# Tuning a helical minibinder against a tortoise phosphatase-like protein

The target was a receptor-type tyrosine-protein phosphatase V-like protein from tortoises (Testudinidae), possibly just one domain of it. Its binding site lay across a face of β-strands and the neighbouring loops. The binder had 71 residues, arranged as two helices joined by a loop.

Target sequence: MLPAVTRNQSLGPGLEKPLAPPGVSLSSQGSTSTLHAHWKEVAGAGYVVTLYSLEPAALVKNSSEVGGVTNLTYEGLSPGTHYAFVISTVAGPYASPPLRITNWTYPSPVEELSLSNQGQSTSLHASWKGAAASRVNYSGVLLEARSQAWLRNVTVGENCSNITFQGLSPGRQYTLEMAAVAGPYRSPVRTATDWTCEWRPLSCTRLSPEPAVAWAV

Starting binder: NKEIKRIIKALKEEKEGTEELLKIFEKAIKEGKLSKEELKEIKENGKRLEKVFLKEIKEEIKELEEELKKQ

Co-folded model of the target and the binder:
Amino acid sequence: MLPAVTRNQSLGPGLEKPLAPPGVSLSSQGSTSTLHAHWKEVAGAGYVVTLYSLEPAALVKNSSEVGGVTNLTYEGLSPGTHYAFVISTVAGPYASPPLRITNWTYPSPVEELSLSNQGQSTSLHASWKGAAASRVNYSGVLLEARSQAWLRNVTVGENCSNITFQGLSPGRQYTLEMAAVAGPYRSPVRTATDWTCEWRPLSCTRLSPEPAVAWAV
Amino acid sequence: NKEIKRIIKALKEEKEGTEELLKIFEKAIKEGKLSKEELKEIKENGKRLEKVFLKEIKEEIKELEEELKKQ
């Protein structure tokens, strides 16, 4: 559910001519690439609307809309990105104060997530492909695979594409669930699973980690 | 007097938000990636915001600040 920004009407008499439209909303509706703006009509007014990204700050589109238009769809947007929508009513030479609302597009799911013991009995190394064209964080949860017992959560910044989980038990299977995070939104989860090695094990180098569990005791 | 100070604060915040938007417009114009029609529209919208909205809000802030001095 996207947050709504309450229109500010506290200005004095010199600014009472047009008012900003009520009911302004901005929503991706779960999309990674579109935002929908909606507002309620103001009789006798046109509108000036602008969409821009916030980090980095860059204009996406500015347009003037005739009266009767109450919504716009912006396409071709970047996933996991914070945008600002600004709207003013215009009537002849007069304009309302600009009203600003922000929201995010949904982040894209993590790609190429892997989890590997790298020959270690007490650690697992996770890596993934960084999200393209977006400034997302990553949130992961490491679980023991059979019990689903929660063991650890990690939040890492946009510049990270790997992490090592330490302090794990030897010879255990773990599952990493990882999502990209943009503002209040999370991508669908991606998972990866591997075993830690047994202590001092030549067997940790088994060719197939999943079948190799038959030797564990 | 407290109400006047609250109105001044709100007006300054709206002024700053409008100035931020105009900076975004200026950056887009300087980058030179807009079509001729987009350039025309953004310049017209920027002029409207600057000459109509900002001018009025600056005048109102000035008048209210002068009213406070009479207190």

All structures were predicted, and every judgement of binding was computed from their interfaces rather than measured.

Initially, the binder's first helix lay against target Thr50, Tyr52, Leu59 and Val86. Its second helix reached target Asn62, Ser63 and Ser64 at one end and Pro97 and Pro98 further along. In each round, a script made substitutions in the baseline, meaning the best binder so far, and the variant was compared with it.

## Round 1

Leu34→Phe, in the binder's loop, was predicted to diminish binding. Leucine had only grazed target Leu59, whereas phenylalanine rested on target Ala57 and the binder adopted a different pose. The ring may have favored a poorer overall arrangement despite making a contact of its own. The starting design remained the baseline.

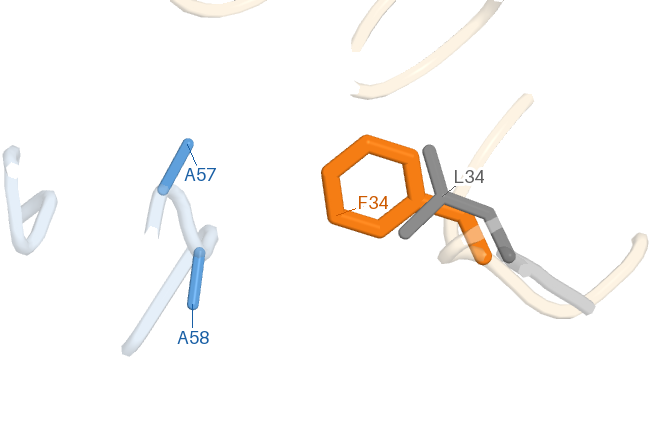
Leu34→Phe near target Ala57 and Ala58, with the old binder laid onto the new pose, the old side chain gray, the new one orange and target residues blue. The close-ups each come from a single predicted structure, whose polar contacts are dashed; the text follows the consensus of the predictions, so the two can differ.

## Round 2

Thr18→Lys + Leu21→Asn + Asn45→Leu sharply diminished predicted binding and was discarded. In the first helix, Thr18 had contacted target Pro98, and Leu21 had covered target Thr50, Tyr52 and Val86. In the second, Asn45 had hydrogen-bonded to target Asn62. The variant could not be placed reliably, plausibly because it put polar groups against nonpolar surface while removing a hydrogen bond.

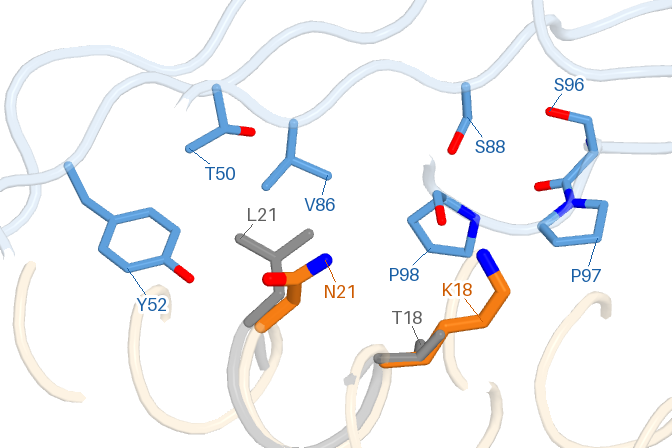
Leu21→Asn and Thr18→Lys, laid onto the earlier pose near target Thr50, Tyr52, Val86 and Pro98.

## Round 3

Leu11→Asn + Glu14→Asp + Leu49→Glu was predicted to diminish binding greatly and was dropped. No dependable pose emerged. First-helix Leu11 and Glu14 had made little target contact, but second-helix Leu49 had leaned on target Pro98. A carboxylate would suit that nonpolar ring poorly, although the other two substitutions could also have weakened the first helix.

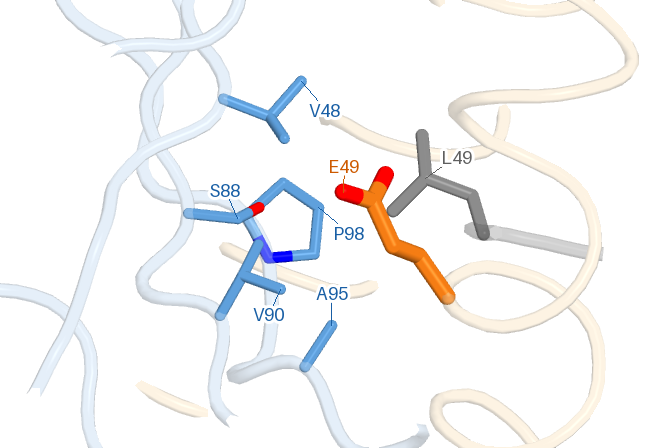
Leu49→Glu with target Val48, Val90, Ala95 and Pro98.

## Round 4

With Phe25→Arg alone, predicted binding fell steeply, and the baseline stood. This first-helix phenylalanine had lain against target Thr50 and Asn62, and with arginine the complex had no trustworthy arrangement. A charged group is costly to shield from water, which probably made it a poor replacement here.

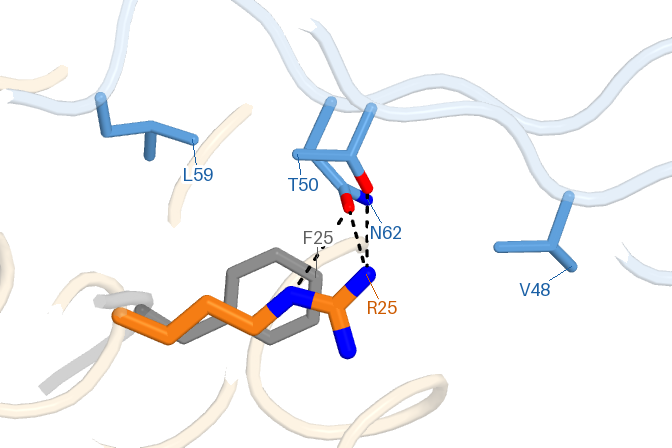
Phe25→Arg with target Val48, Thr50, Leu59 and Asn62.

## Round 5

Thr18→Phe + Glu41→Leu + Phe53→Tyr was predicted to boost binding and became the baseline. Where first-helix Thr18 had reached only target Pro98, phenylalanine also covered Val86 and Arg100. On the second helix, Leu41 gave up glutamate's hydrogen bonds to target Ser64 but nestled against Asn62, Ser63 and Ser64. Tyr53 kept target Pro97 and Pro98 while losing Ser96.

The pose shifted, bringing binder Ile24 onto target Ala58 and costing several contacts, including binder Lys27's hydrogen bond to the target Ala57 backbone. Broader nonpolar packing may have outweighed the losses, but no single substitution could be credited.

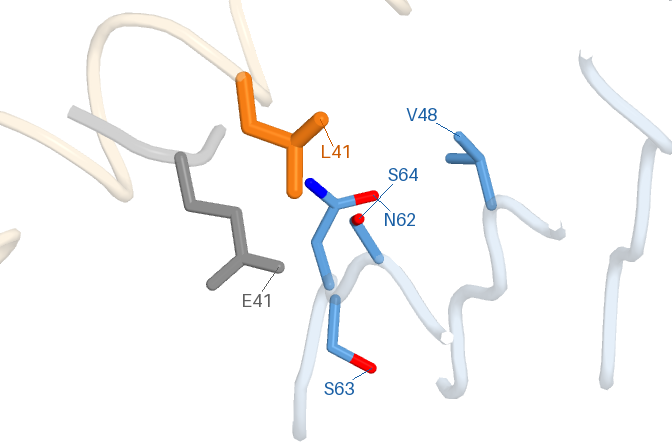
Glu41→Leu with target Val48, Asn62, Ser63 and Ser64.

## Round 6

Ala10→Leu + Glu20→Lys + Arg48→Leu markedly diminished predicted binding and was set aside. The pose moved. In the first helix, Leu10 merely brushed target Pro3, and Lys20 kept a faint contact with target Leu54 but none with Ala57. Second-helix Leu48 scarcely reached target Ala95, on which arginine had rested. These small changes did not fully explain so large a decline.

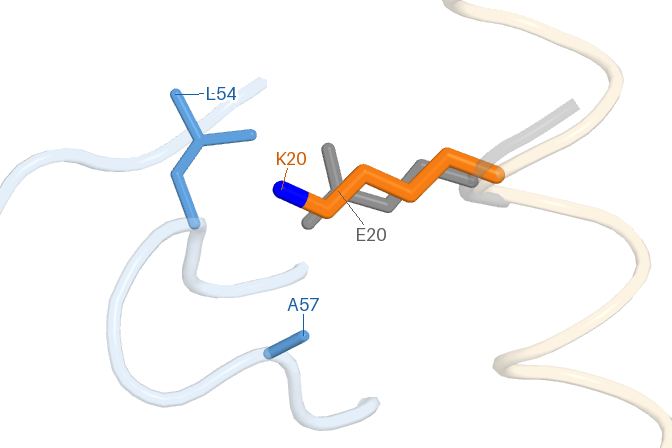
Glu20→Lys beside target Leu54 and Ala57.

## Round 7

Asn1→Ser + Leu34→Trp + Ile42→Ser boosted predicted binding, and all three were carried forward. The terminal residue made no lasting target contact in either form. In the loop, Leu34 had lost touch with the target, but tryptophan spread over target Leu59 and Val60. Second-helix Ser42 replaced isoleucine's glancing contacts with a hydrogen bond to target Asn62. Either gain could have helped. Given round 1, any benefit at position 34 probably needed more than just an aromatic ring.

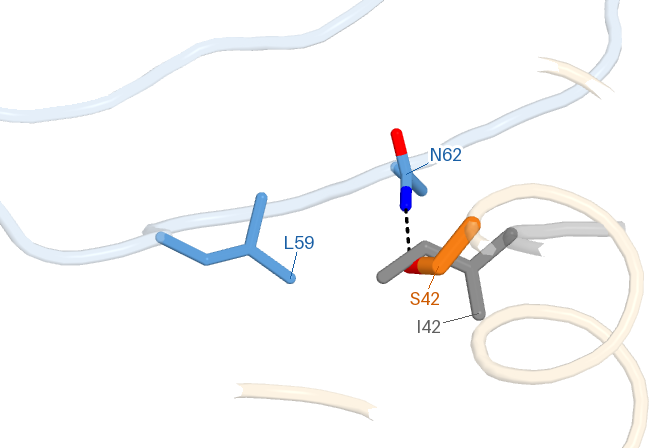
Ile42→Ser with target Leu59 and Asn62.

## Round 8

Glu14→Ile + Phe18→Leu + Trp34→Leu was predicted to diminish binding severely and was not kept. Position 14 stayed clear of the target as the pose shifted. Further along the first helix, Leu18 barely reached target Pro98 and abandoned Val86 and Arg100, while the loop's Leu34 only skimmed target Leu59. Leucine preserved nonpolar character but apparently lacked the reach of the two aromatic side chains.

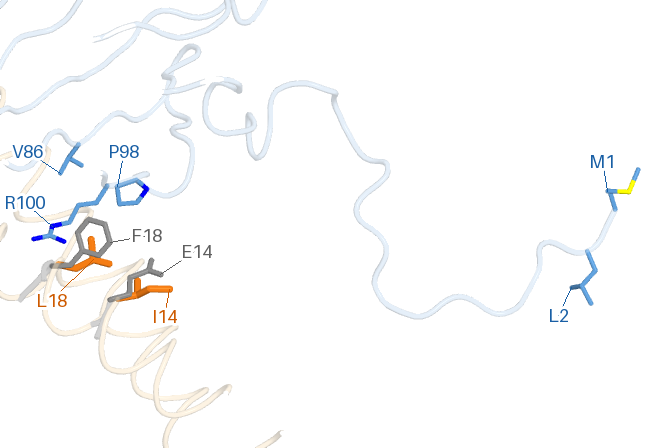
Phe18→Leu and Glu14→Ile with target Met1, Leu2, Val86, Pro98 and Arg100.

## Round 9

A large drop in predicted binding followed Leu11→Gln + Ile24→Met + Arg48→Met, so the baseline held. In the first helix, position 11 had no stable target contact before or after, and Met24 exchanged isoleucine's contact with target Tyr52 for one with Ala58. Second-helix Met48 lost target Ala95. Binder Glu20 and the Gly17 backbone gained contacts with target Tyr52, but these apparently could not make up for the losses.

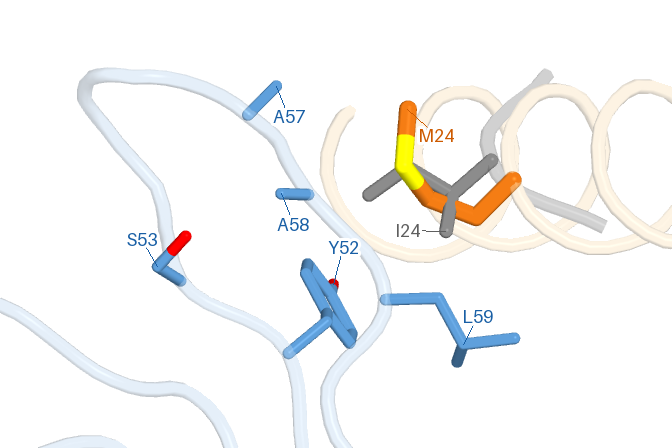
Ile24→Met with target Tyr52, Ala57, Ala58 and Leu59.

## Round 10

Glu14→Arg + Phe18→Tyr + Asn45→Tyr was predicted to diminish binding and was left behind. In the first helix, position 14 still missed the target, and Tyr18 retained target Pro98 but lost Val86 and Arg100. Second-helix Tyr45 replaced asparagine's light contacts with packing on target Val48 and a hydrogen bond to Ser88. Binder Glu20 also hydrogen-bonded to target Tyr52. Additional hydrogen bonds therefore did not guarantee a better prediction.

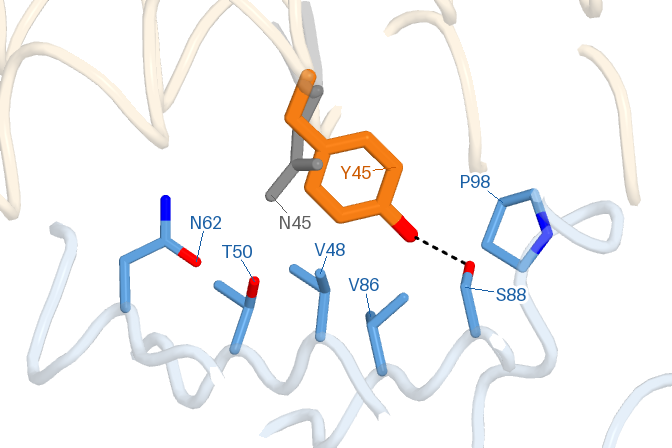
Asn45→Tyr with target Val48, Thr50, Asn62 and Ser88.

## Round 11

Phe18→Glu + Ile24→Pro + Trp34→Ile greatly diminished predicted binding and was rejected. The variant had no reliable pose. It put a charge where Phe18 had covered target Val86 and Pro98, and shrank the loop side chain over target Leu59 and Val60. Proline, which lacks a backbone amide hydrogen, may also have distorted the first helix where Ile24 had met target Tyr52, Ala57 and Leu59.

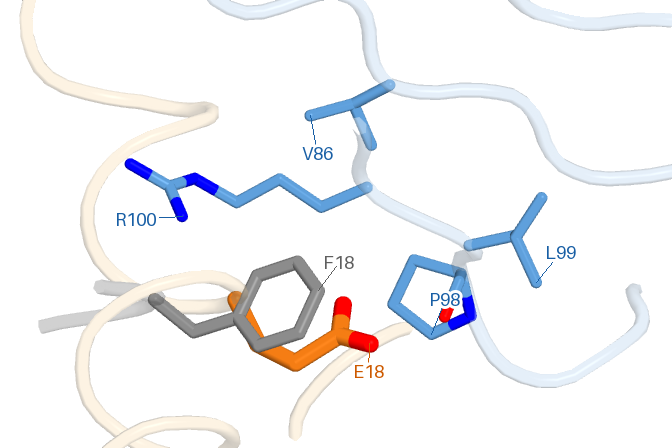
Phe18→Glu, laid onto the earlier pose near target Val86, Pro98 and Arg100.

## Round 12

For Gly17→Ala + Leu21→Lys + Leu41→Met, binding was predicted to diminish drastically, and the baseline was unchanged. No convincing complex formed in the model. Gly17 had lightly touched target Tyr52 and Arg100, and Leu41 had lain along target Asn62 to Ser64. The likeliest cause was the charge replacing first-helix Leu21 against target Tyr52 and Val86. This echoed round 2, though neither round isolated that position.

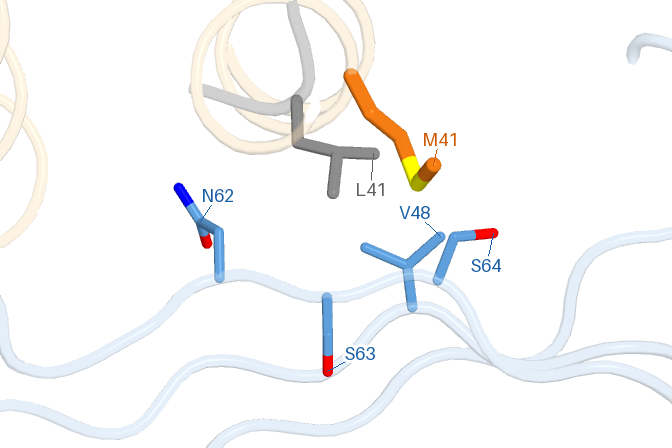
Leu41→Met, laid onto the earlier pose near target Asn62, Ser63 and Ser64.

## Round 13

Arg48→Ile, in the second helix, diminished predicted binding and was not adopted. Isoleucine lost arginine's contact with target Ala95, and binder Phe18 slipped off target Val86. Arginine's long side chain seemed to bridge a gap that the nonpolar replacements did not, consistent with the leucine and methionine variants in rounds 6 and 9.

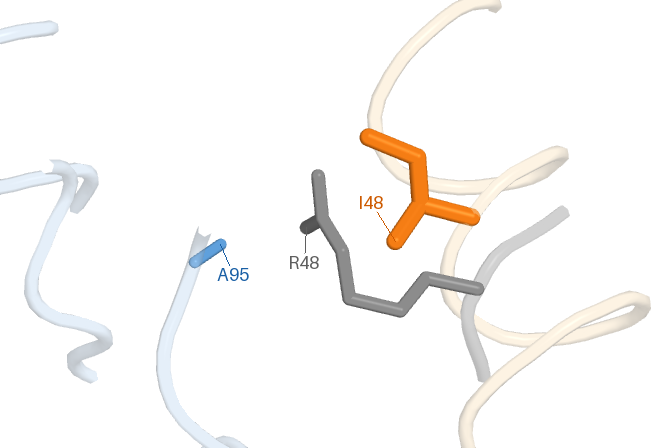
Arg48→Ile near target Ala95.

## Round 14

Glu60→Tyr left predicted binding essentially unchanged and was not retained. Late in the second helix, glutamate had just brushed target Leu2, and tyrosine found no consistent partner. The position probably lay too near the edge of the interface for a ring to help.

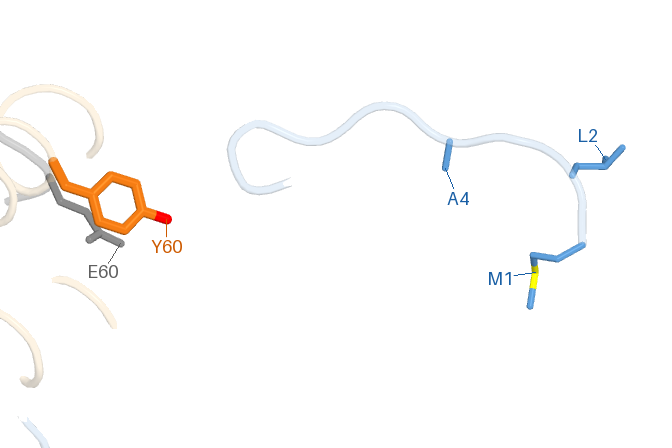
Glu60→Tyr near target Met1, Leu2 and Ala4.

## Round 15

Phe18→Leu + Ile24→Met + Phe25→Tyr, all in the first helix, was predicted to diminish binding, leaving the baseline in place. Leu18 held only target Pro98, and Met24 traded target Leu59 for Ala58. Tyr25 stayed on target Thr50 and added a hydrogen bond to it, while binder Tyr53 gained hydrogen bonds to the target backbone at Ala95 and Ser96. The lost nonpolar packing may have mattered more than these polar gains.

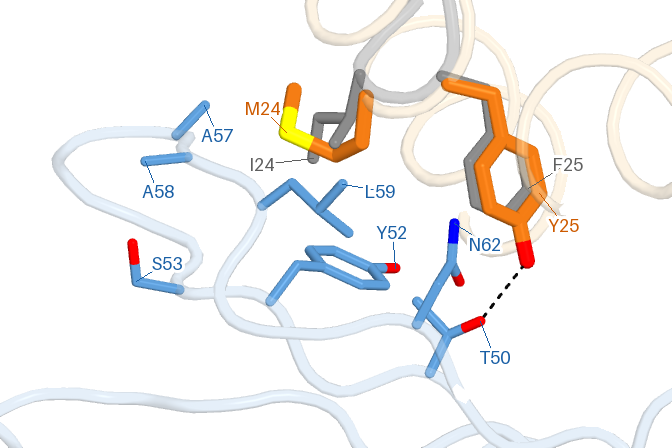
Ile24→Met and Phe25→Tyr with target Thr50, Tyr52, Ala58 and Leu59.

## Round 16

Gly17→Ser was predicted to boost binding and gave a new baseline. Glycine had only grazed target Tyr52 and Arg100, whereas serine settled against Arg100. The small side chain probably filled a gap, and replacing flexible glycine may also have steadied the first helix.

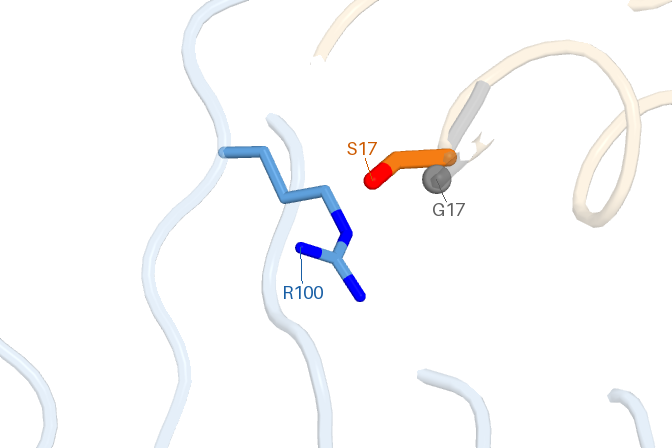
Gly17→Ser beside target Arg100.

## Round 17

Ser17→Tyr + Phe18→Tyr + Leu49→Phe made little difference to predicted binding, so the baseline was kept. Tyr17 stayed on target Arg100 and hydrogen-bonded to the Pro98 backbone. Second-helix Phe49 met target Pro98 more fully than leucine had, and binder Glu20 gained a hydrogen bond to target Tyr52 and a salt bridge with Arg100. Tyr18, however, again lost target Val86 and Arg100. Gains and losses may have cancelled.

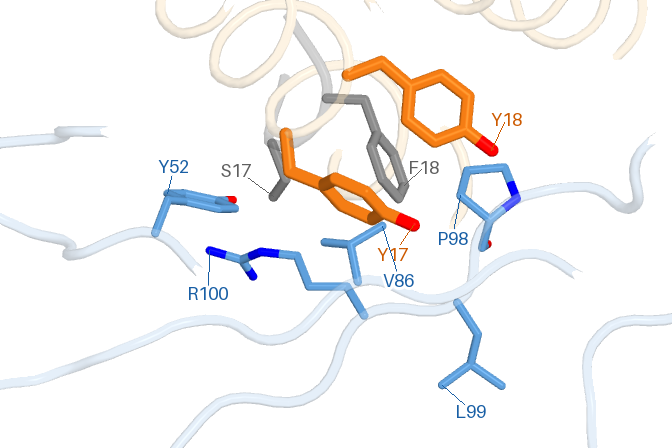
Ser17→Tyr and Phe18→Tyr with target Tyr52, Val86, Pro98 and Arg100.

## Round 18

Predicted binding held about level with Phe25→Leu, which was not carried forward. Leucine gave up the ring's contact with target Thr50 and lightly touched Leu59 and Asn62, while binder Leu41 gained contact with target Ser64. Taken with round 4, this suggested that the first-helix position tolerated a smaller nonpolar side chain far better than a charged one.

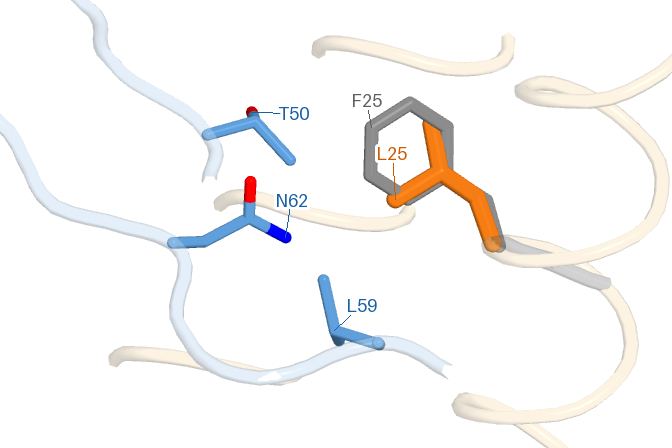
Phe25→Leu with target Thr50, Leu59 and Asn62.

## The final design

The best design came from round 16 and carried Asn1→Ser + Gly17→Ser + Thr18→Phe + Leu34→Trp + Glu41→Leu + Ile42→Ser + Phe53→Tyr. It was predicted to bind far better than the starting design, with a confidently modelled interface.

Final binder: SKEIKRIIKALKEEKESFEELLKIFEKAIKEGKWSKEELKLSKENGKRLEKVYLKEIKEEIKELEEELKKQ

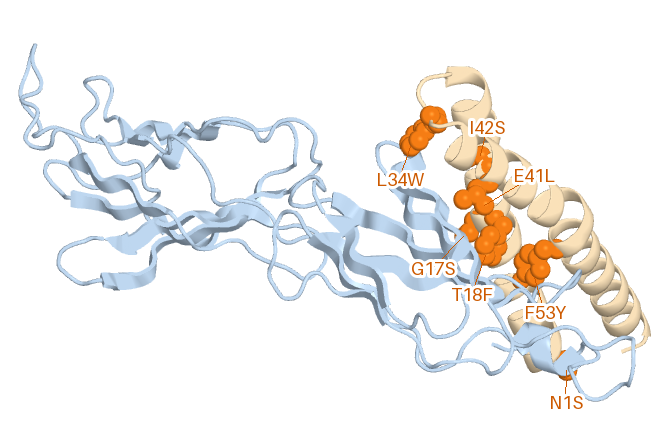
The final complex, with the target pale blue, the binder pale orange and side chains that differ from the start as orange spheres.

## What the target wants from a binder

The predictions favored a nonpolar core supplied by the binder's first helix and loop. Phe18 spanned target Val86, Pro98 and Arg100, which no other residue tried there achieved. Leu21 covered target Tyr52 and Val86, and Ile24, Ala28 and Trp34 gathered around target Leu59. Position 25 accepted phenylalanine or leucine, and position 17 did better with serine than glycine beside target Arg100.

On the second helix, the favored design placed Leu41 and the small hydrogen-bonding residues Ser42 and Asn45 at target Asn62, a long arginine at position 48 against Ala95, and Tyr53 over the two prolines. At the periphery, binder Ile7 and Leu11 met target Leu2 and Pro3, while binder Glu56 and Glu60 formed salt bridges with target Lys17 and Arg7.

The predictions argued against charge at binder positions 18, 21 and 25, proline within the first helix, smaller side chains at 18 and 34, and nonpolar replacements for Arg48. The evidence was firmest at positions 17, 25 and 48, where substitutions were tested alone. Elsewhere, it mostly suggested preserving nonpolar packing before adding hydrogen bonds.